# Mutating a minibinder against a Marinobacter acetyltransferase

The starting design is a 63-residue helical minibinder that rests its second and third helices on a GNAT family acetyltransferase from Marinobacter. Every structure and outcome here is a prediction, and none comes from measurement.

Target sequence: MSVATKELCLVPVQPDKAGLLKELFVEMAKTIELRHPVSAKESDIRENFLSGEPGLAWFINFDGEIVGYVTGYTGINSSRAQPILFIDDIYLKESARRRGLGEKVIDELKTIAKGLACRELRWQALKTNVGAQRFYQKIRADKSDAAIDYAISL

Starting design: MEEENKRRRKEIKKEVKRLKKKAKKKGFSKYKERLIRELEAQVENAPPKNLDYIFEEYTKVIK

The two are predicted to dock like this:
């Protein structure tokens, strides 16, 4: 065990940290060159991620520092009638990458999901994000490309 | 150090159990009940050096 080390953990985002979470959203959007700008307002983040529903948010803490975030929500697998934890974003700051932390984040999310009685941890990767897809294959996540995503704006 | 870590985890788990009882008695929101379930799962598995931080951050939101 090395001197003064602290292992990675996930902690809930406090409501008064909505601004920091928004800054990280913007950081992630720049990193993946998101086609549309981040439109999330701090008040919407507080209401929709930091008050219980519909979204969940965690900071990723490593060695005493916030190094990223995770957002998601609980959902359902209809054919199994089983709850799932769906992950919308996993973001690690550039300085925290290539240190094996991504797999640790997934491990911590498995622990959280089990605590919430979820039977599956699910997420999606952008087709253009080959690096993330390689990482997910490395950790043996099951891939499916059987479905096409549809949406109607309301 | 090892005995100290075991004692601290036991203390934190006891506090989490107290929170669970309080949540049932007082009818905490679904959000706070979910956070308590997350905390319980994390405290069971977390490395000793993360226990206090995890407990503190969760309880700041649960209050």
């Amino acid at each position: 065990m090395s001197v003064a080390t602290k292992e990675l953990c996930l902690v809930p985002v406090q409501p008064d940290k909505a601004g920091l979470l928004k800054e990280l959203f913007v950081e992630m959007a720049k990193t993946i060159e998101l086609r549309h700008p981040v439109s999330a307002k701090e008040s919407d983040i507080r209401e929709n991620f930091l008050s219980g529903e519909p979204g969940l948010a965690w900071f990723i803490n490593f060695d005493g520092e916030i190094v990223g975030y995770v957002t998601g929500y609980t959902g359902i697998n209809s054919s199994r009638a089983q709850p799932i934890l769906f992950i919308d974003d996993i973001y690690l700051k550039e300085s925290a990458r290539r240190r094996g932390l991504g797999e640790k984040v997934i491990d911590e999310l498995k622990t959280i999901a089990k605590g919430l009685a979820c039977r599956e941890l699910r997420w999606q990767a952008l087709k253009t994000n080959v690096g993330a897809q390689r990482f997910y294959q490395k950790i043996r996540a099951d891939k499916s490309d059987a479905a096409i995503d549809y949406a109607i704006s309301l | 150090m090892e005995e100290e870590n075991k004692r601290r985890r036991k203390e934190i788990k006891k506090e989490v159990k107290r929170l669970k009882k309080k949540a049932k008695k007082k009818g905490f929101s679904k959000y706070k009940e979910r956070l308590i379930r997350e905390l319980e799962a994390q405290v069971e598995n977390a490395p000793p050096k993360n226990l206090d931080y995890i407990f503190e951050e969760y309880t700041k939101v649960i209050k």

On binder helix 2, Tyr31 and Arg34 meet the target loop around Gly52, Glu38 hydrogen bonds to target Trp58, and Gln42 bonds to the backbone of target Leu10. Helix 3 follows the target's N-terminal stretch from Thr5 to Gln14, laying binder Tyr53, Ile54, Glu57 and Tyr58 along a short strand. Each variant is made from and compared with the parent, the best design so far.

1. Glu38→Phe + Ile54→Val + Glu57→Met. Glu38 bonds to target Trp58 beside Ile112 and Leu116, Ile54 touches target Cys9, and Glu57 meets target Val11 and Gln14. The variant ranks far worse and cannot be placed reliably on the target. Phenylalanine cannot keep the Trp58 hydrogen bond, which may contribute.

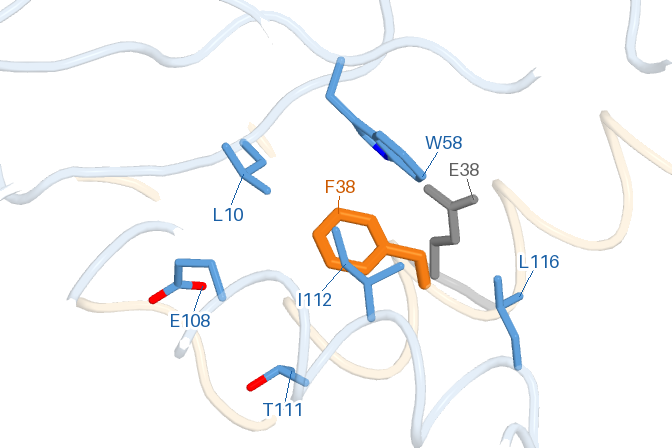
Glu38→Phe laid onto the parent's pose, with the old side chain gray, the new one orange, and target residues including Trp58 and Ile112 blue. The close-ups each come from a single predicted structure, whose polar contacts are dashed; the description keeps to bonds found in a majority of the models.

2. Glu38→Tyr + Asn45→Leu + Pro47→Ala + Ile54→Ala. Glu38 is the partner of target Trp58, Asn45 grazes target Thr111, and Pro47 and Ile54 rest on target Glu7 and Cys9. This design is predicted to bind far worse, with no dependable pose. Tyrosine may crowd its site while the alanines remove packing.

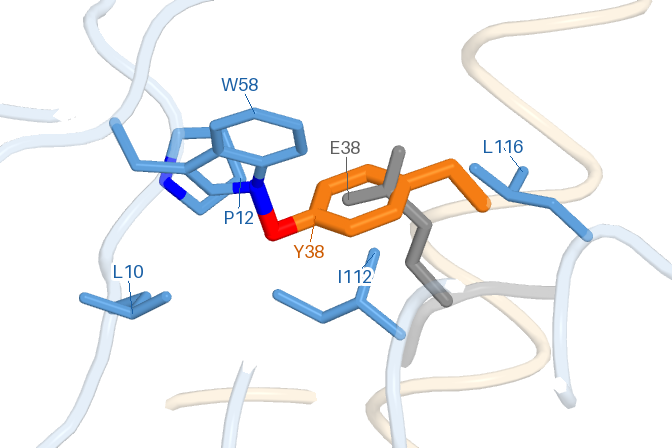
Glu38→Tyr with target Trp58, Ile112 and Leu116.

3. Arg34→Val + Ala41→Tyr + Gln42→Tyr. Arg34 bonds to the target's Gly52 backbone and covers Leu56 and Leu116, Ala41 lies near target Thr111 and Gly115, and Gln42 contacts target Leu10 and Ile112. The result ranks worse. Tyr41 settles on target Thr111, Lys114 and Gly115, and Tyr42 keeps the Leu10 bond and adds one to target Glu108. However, short Val34 scarcely reaches arginine's former partners and Glu57 loses its bond to target Gln14, losses that may outweigh the gains.

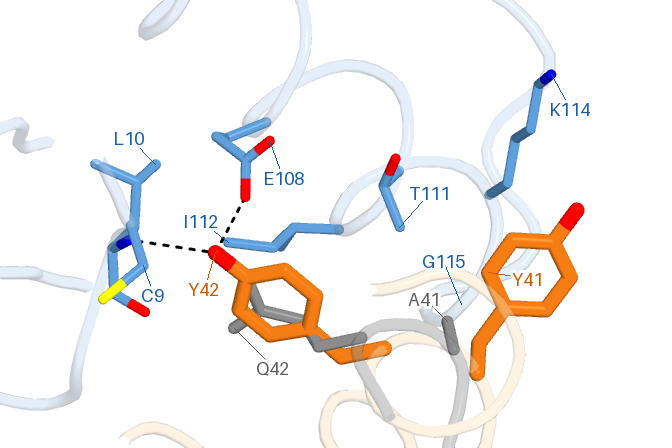
Gln42→Tyr + Ala41→Tyr with target Leu10, Glu108, Thr111 and Gly115.

4. Lys10→Glu + Lys49→Ser + Tyr53→Phe. Lys10, on helix 1, has no lasting target contact, Lys49 bonds to the target's Thr5 backbone, and Tyr53 covers target Cys9 and Val11 while bonding to Asn61. The variant ranks better and becomes the parent. Phe53 keeps the ring's packing, Ser49 only brushes the target, and Glu10 stays clear. The two lost hydrogen bonds seem dispensable, but the contacts do not explain the gain.

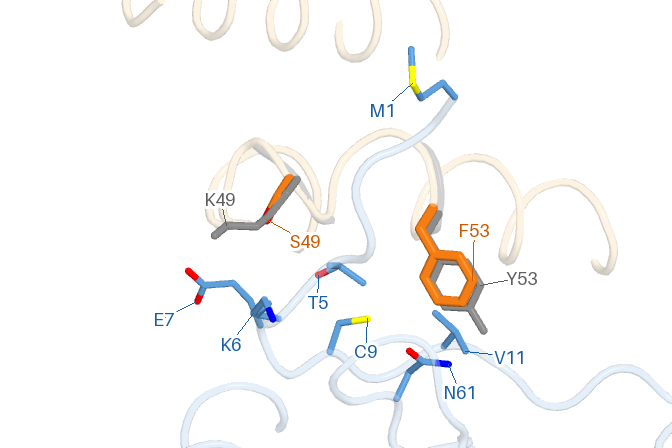
Tyr53→Phe + Lys49→Ser with target Thr5, Cys9, Val11 and Asn61.

5. Glu38→Trp + Asn45→Tyr + Val61→His. Glu38 bonds to target Trp58, Asn45 now leans on target Thr111, and Val61, just past helix 3, touches target Pro12 and Gln14. Predicted binding is far worse, and the binder's position becomes uncertain. A bulky indole is probably a poor substitute for a hydrogen-bond acceptor at 38.

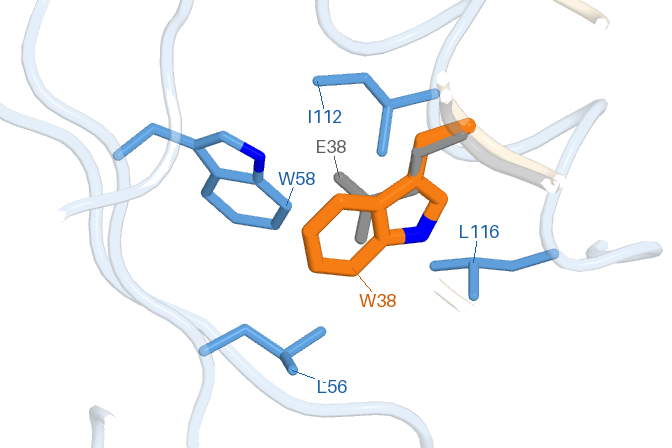
Glu38→Trp with target Leu56, Trp58, Ile112 and Leu116.

6. Arg34→Gln + Gln42→Asp + Asn50→Lys. All three parent residues bond to the target backbone: Arg34 at Gly52, Gln42 at Leu10, and Asn50, early in helix 3, at Glu7 and Leu8. The combination ranks far worse and yields no reliable complex. Backbone bonds demand exact reach and direction, so disturbing several is likely costly.

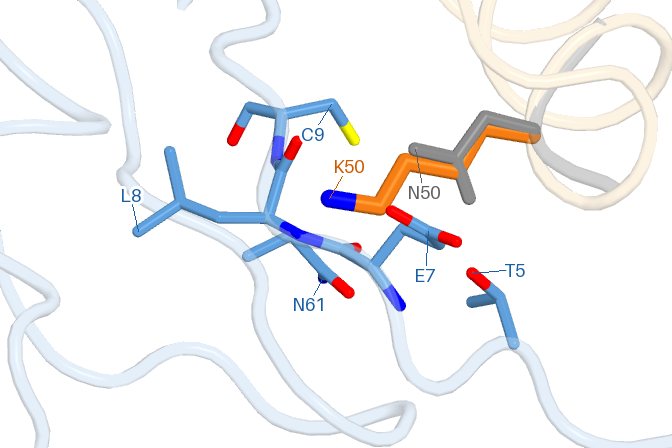
Asn50→Lys laid onto the parent's pose, with target Glu7, Leu8 and Cys9.

7. Glu38→Tyr + Phe53→Asn + Lys60→Ser. Glu38 faces target Trp58, Phe53 covers target Cys9, Val11 and Asn61, and Lys60 lies against target Gln14. The variant is predicted to bind far worse. Its pose is unresolved, but it plausibly weakens both helices' hold by removing a carboxylate from one and a ring from the other.

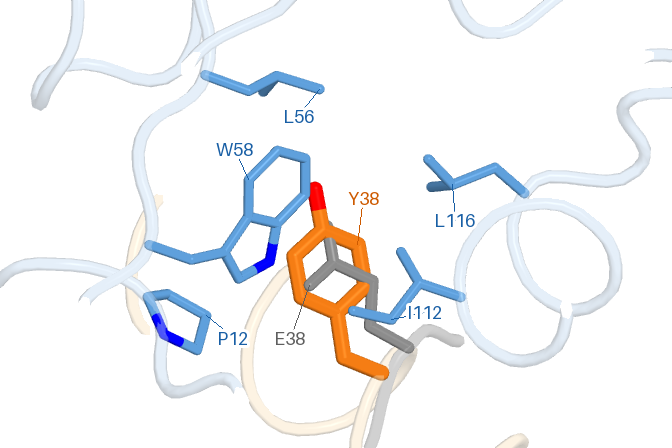
Glu38→Tyr with target Pro12, Trp58 and Leu116.

8. Glu38→Tyr + Pro47→Ala + Asn50→His. Glu38 bonds to target Trp58, while Pro47, in the loop before helix 3, joins Asn50 against target Glu7. This set ranks far worse, with no trustworthy placement. Rings at 38 and 50 may be unable to reproduce the original hydrogen-bond geometry.

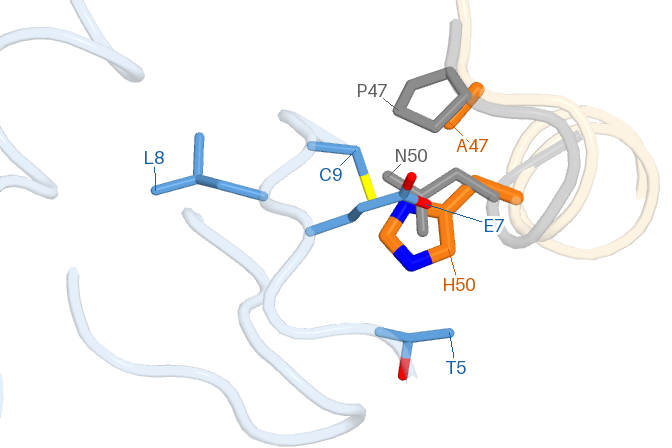
Asn50→His + Pro47→Ala with target Thr5, Glu7 and Leu8.

9. Tyr31→Arg + Asn45→Tyr + Ser49→Glu. Tyr31 lies across target Leu50, Ser51 and Gly52, Asn45 touches target Thr111, and Ser49 skims target Thr5 and Glu7. The design ranks worse. Arg31 bonds to the target backbone at Leu50 and Ser51, Tyr45 hardly meets Thr111, and Glu49 sits against target Lys6 and Glu7. Binder Leu35 also gains target Pro12. Lost packing at 45, or an acid beside Glu7, could offset the new contacts.

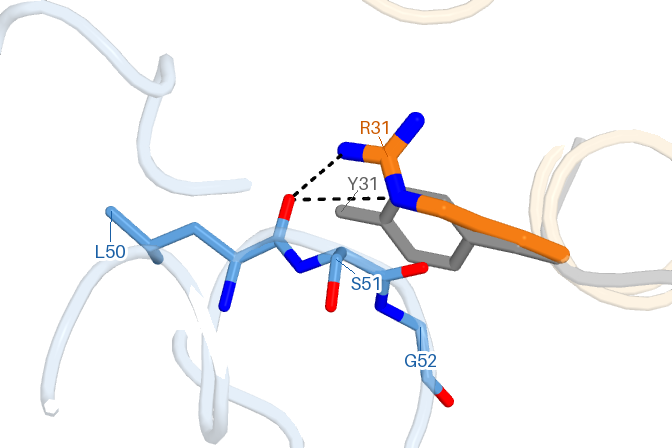
Tyr31→Arg with target Leu50, Ser51 and Gly52.

10. Arg37→Ile + Pro47→Asn + Asn50→Tyr + Glu57→Val. Arg37 grazes target Gly115 and Leu116, Pro47 and Asn50 meet target Glu7, and Glu57 rests on target Val11. Binding is predicted to be far worse, and no clear pose emerges. Losing the small Asn50 amide that grips the target backbone is one likely cause.

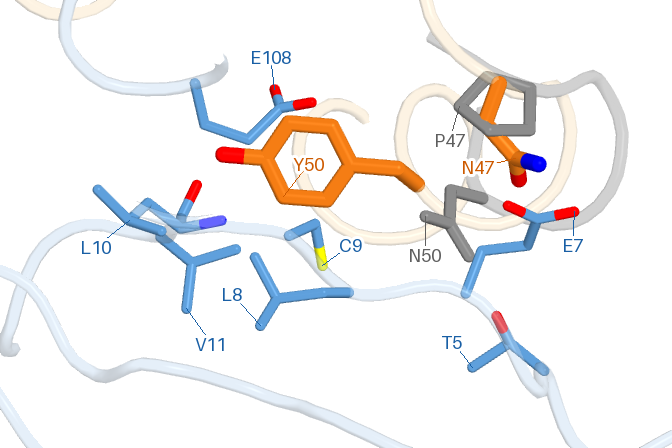
Asn50→Tyr + Pro47→Asn laid onto the parent's pose, with target Glu7, Leu8 and Cys9.

11. Glu38→Gln + Asn50→Glu + Tyr58→Phe. Glu38 and Asn50 bond to target Trp58 and the Glu7–Leu8 backbone respectively, and Tyr58 touches target Pro12. Although chemically modest, the mutations rank far worse and leave the pose in doubt. Position 38 may need its charge, or 50 its short amide, and this variant cannot separate the two.

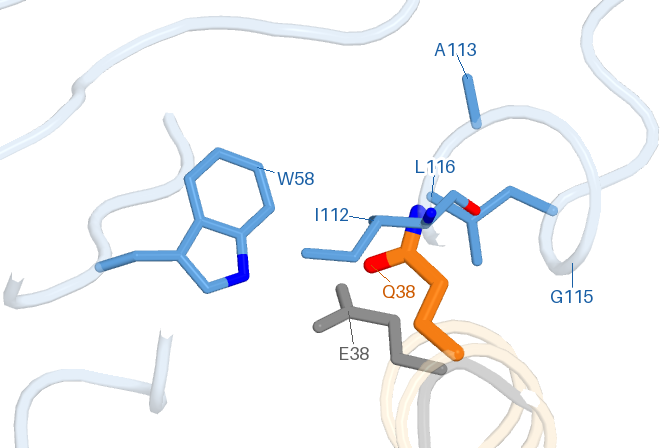
Glu38→Gln laid onto the parent's pose, with target Trp58, Ile112 and Leu116.

12. Arg37→Gln + Gln42→Lys + Phe53→Gly + Glu57→Pro. Arg37 lies near target Leu116, Gln42 bonds to target Leu10, and Phe53 and Glu57 share target Val11. The variant ranks far worse and has no convincing docked position. Glycine and proline both tend to destabilize helices, so helix 3 itself may suffer.

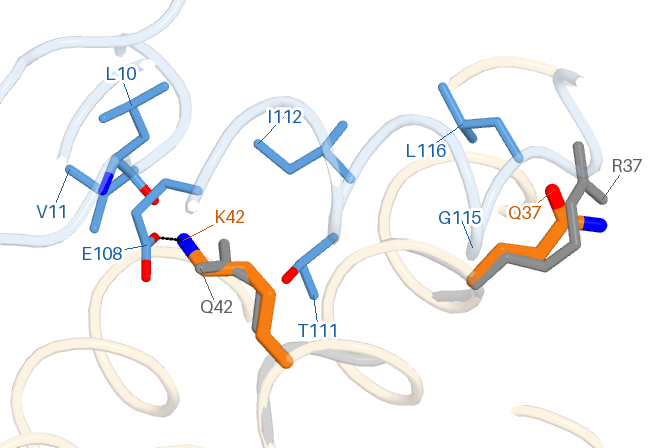
Gln42→Lys + Arg37→Gln with target Leu10, Ile112, Gly115 and Leu116.

13. Arg34→Tyr + Asn45→Phe + Glu57→Ser + Lys60→Leu. Arg34 spans target Gly52, Leu56 and Leu116, and the others touch target Thr111, Val11 and Gln14 respectively. This design is predicted to bind far worse. Tyr34 retains only Leu116, Ser57 stays on Val11, and Phe45 and Leu60 make glancing contact. The thinner packing probably costs more than binder Leu35 and Ser49 gain at target Pro12 and Ala4.

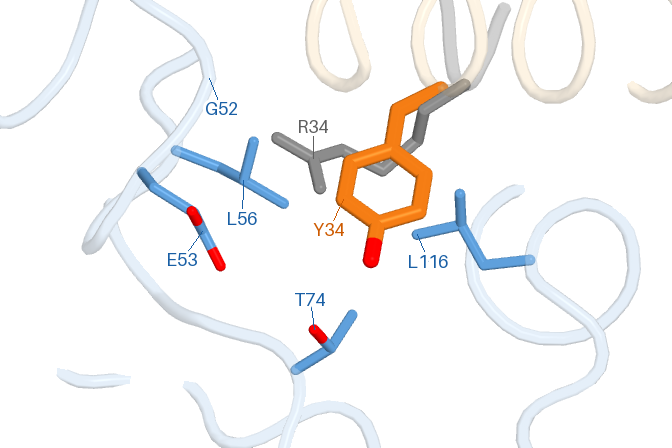
Arg34→Tyr with target Gly52, Leu56 and Leu116.

14. Tyr31→Gly + Asn50→Glu + Phe53→Lys + Glu57→Ala. Tyr31 covers the target's Leu50–Gly52 loop, and the other three line the target from Glu7 to Val11. The ranking is far worse, with no credible pose. Likely causes include stripped packing, a lost hydrogen-bond donor at 50 and a charge facing nonpolar strand residues.

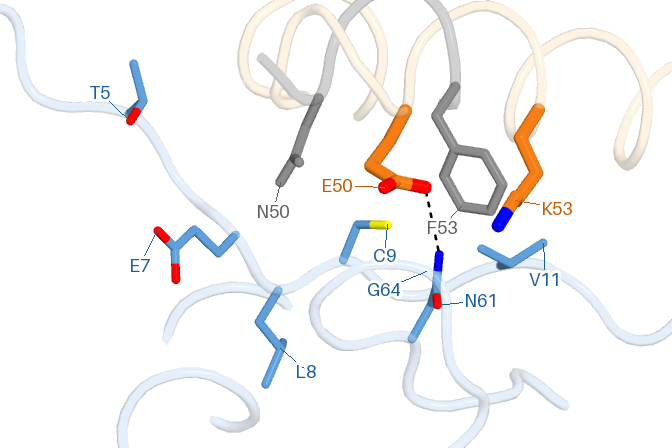
Asn50→Glu + Phe53→Lys with target Glu7, Cys9, Val11 and Asn61.

15. Tyr31→Arg + Ala41→Ile + Gln42→Asn + Ser49→Asn. Tyr31 sits on the target's Leu50 loop and Gln42 contacts target Leu10 and Ile112, while Ala41 and Ser49 only skim the surface. The variant ranks far worse. Arg31 bonds to the backbone of target Val13 and Leu50, Ile41 meets target Thr111 and Gly115, and Asn49 remains peripheral. Shorter Asn42 loses the Leu10 bond and most of its packing, and binder Asn50 slips off target Cys9, which may explain the drop.

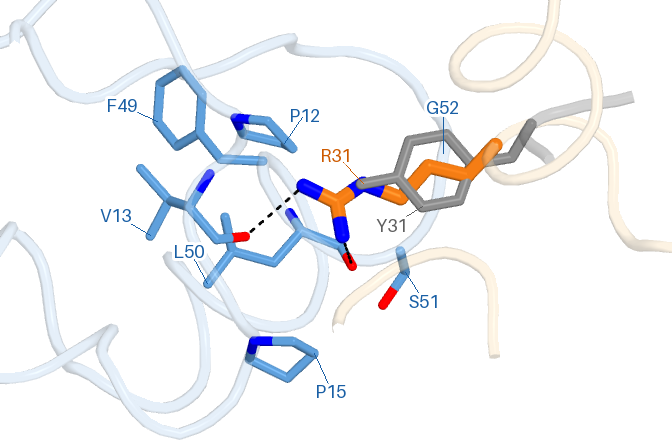
Tyr31→Arg with target Val13, Leu50, Ser51 and Gly52.

16. Tyr31→Arg + Arg34→Met + Gln42→Leu + Val61→Glu. Tyr31 and Arg34 engage the target's Gly52 loop, Gln42 contacts target Leu10 and Ile112, and Val61 touches target Pro12 and Gln14. Predicted to bind better, this variant becomes the parent. Arg31 bonds to the backbone of target Val13 and Leu50, Met34 covers target Gly52, Leu56 and Leu116, Leu42 lies on target Thr111 and Ile112, and Glu61 meets target Gln14 and Pro15. Elsewhere, binder Lys30 forms a salt bridge with target Glu53 and Leu35 reaches target Pro12, while binder Asn45 and Asn50 lose some packing. Nonpolar contact at 34 and 42 apparently compensates for their lost backbone bonds, though no single mutation can take the credit.

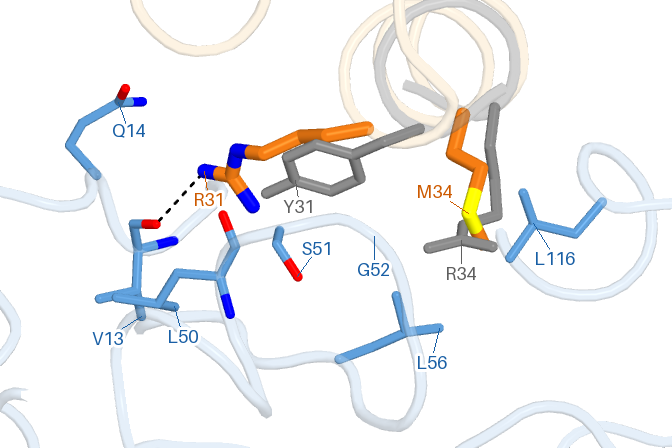
Tyr31→Arg + Arg34→Met with target Val13, Leu50, Leu56 and Leu116.

17. Arg31→Ser + Lys60→Leu + Glu61→Gln. Arg31 bridges target Val13 and Leu50, while Lys60 and Glu61 both touch target Gln14. The result ranks worse. Leu60 stays on Gln14, and Gln61 bonds to it and to the Val13 backbone, but Ser31 reaches only target Gly52. Losing arginine's bonds and the Lys30 salt bridge probably outweighs the additions.

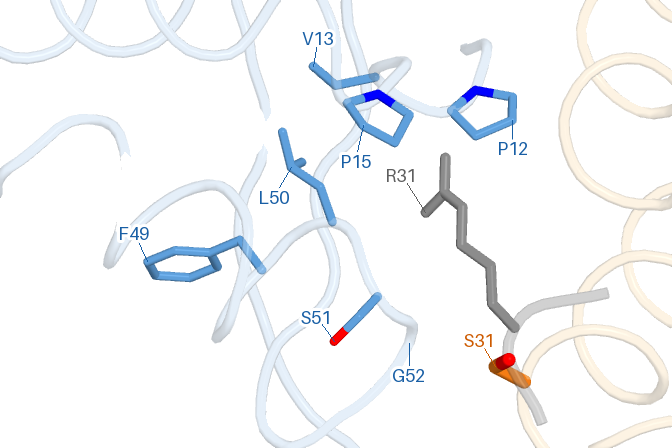
Arg31→Ser with target Val13, Leu50 and Gly52.

18. Leu35→Tyr + Phe53→Leu + Ile54→Tyr + Glu61→Asp. Leu35 touches target Pro12, Phe53 spans target Thr5, Cys9, Val11 and Asn61, Ile54 meets Cys9, and Glu61 lies on target Gln14 and Pro15. Predicted binding is worse. Both tyrosines keep the earlier contacts, and Tyr54 adds a bond to target Glu108. However, Leu53 holds only Cys9, Asp61 scarcely reaches Gln14, and binder Arg31 loses its backbone bonds, suggesting a looser fit overall.

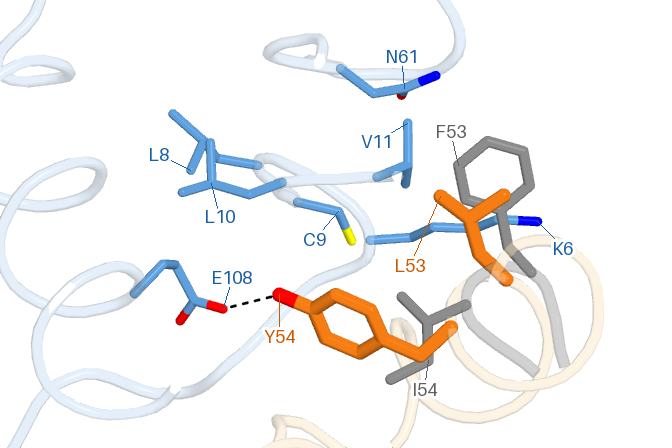
Phe53→Leu + Ile54→Tyr with target Cys9, Val11, Asn61 and Glu108.

The best design overall is variant 16, carrying Lys10→Glu + Tyr31→Arg + Arg34→Met + Gln42→Leu + Lys49→Ser + Tyr53→Phe + Val61→Glu. It ranks far better than the start, and its interface is predicted with confidence.

Final design: MEEENKRRREEIKKEVKRLKKKAKKKGFSKRKEMLIRELEALVENAPPSNLDFIFEEYTKEIK

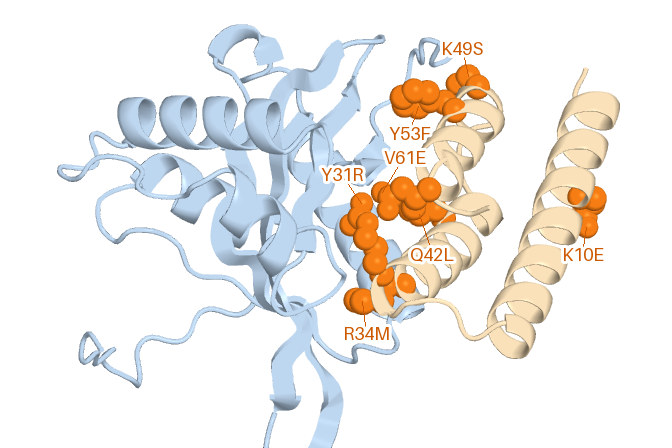
The final complex, with the target pale blue, the binder pale orange and side chains that differ from the start as orange spheres.

On binder helix 2, the predictions favor Glu38 bonded to target Trp58, flanked by nonpolar side chains with enough reach: methionine at 34 for target Leu56 and Leu116, and leucine at 42 for target Ile112. They also favor arginine at 31 to donate hydrogen bonds to the target's loop backbone, although it appears in variants that rank worse and so is not sufficient. On helix 3, they favor the small amide of Asn50 beside target Thr5 and Glu7, and an aromatic ring at 53 over target Cys9 and Val11.

The predictions argue against replacing binder Glu38 or Asn50, since every variant that does so loses a reliable pose. They also disfavor short side chains at 31, 34 and 42, loss of the ring at 53, and glycine or proline within the contacting helices. Because every mutation is tried alongside others, each of these preferences is an inference from combinations.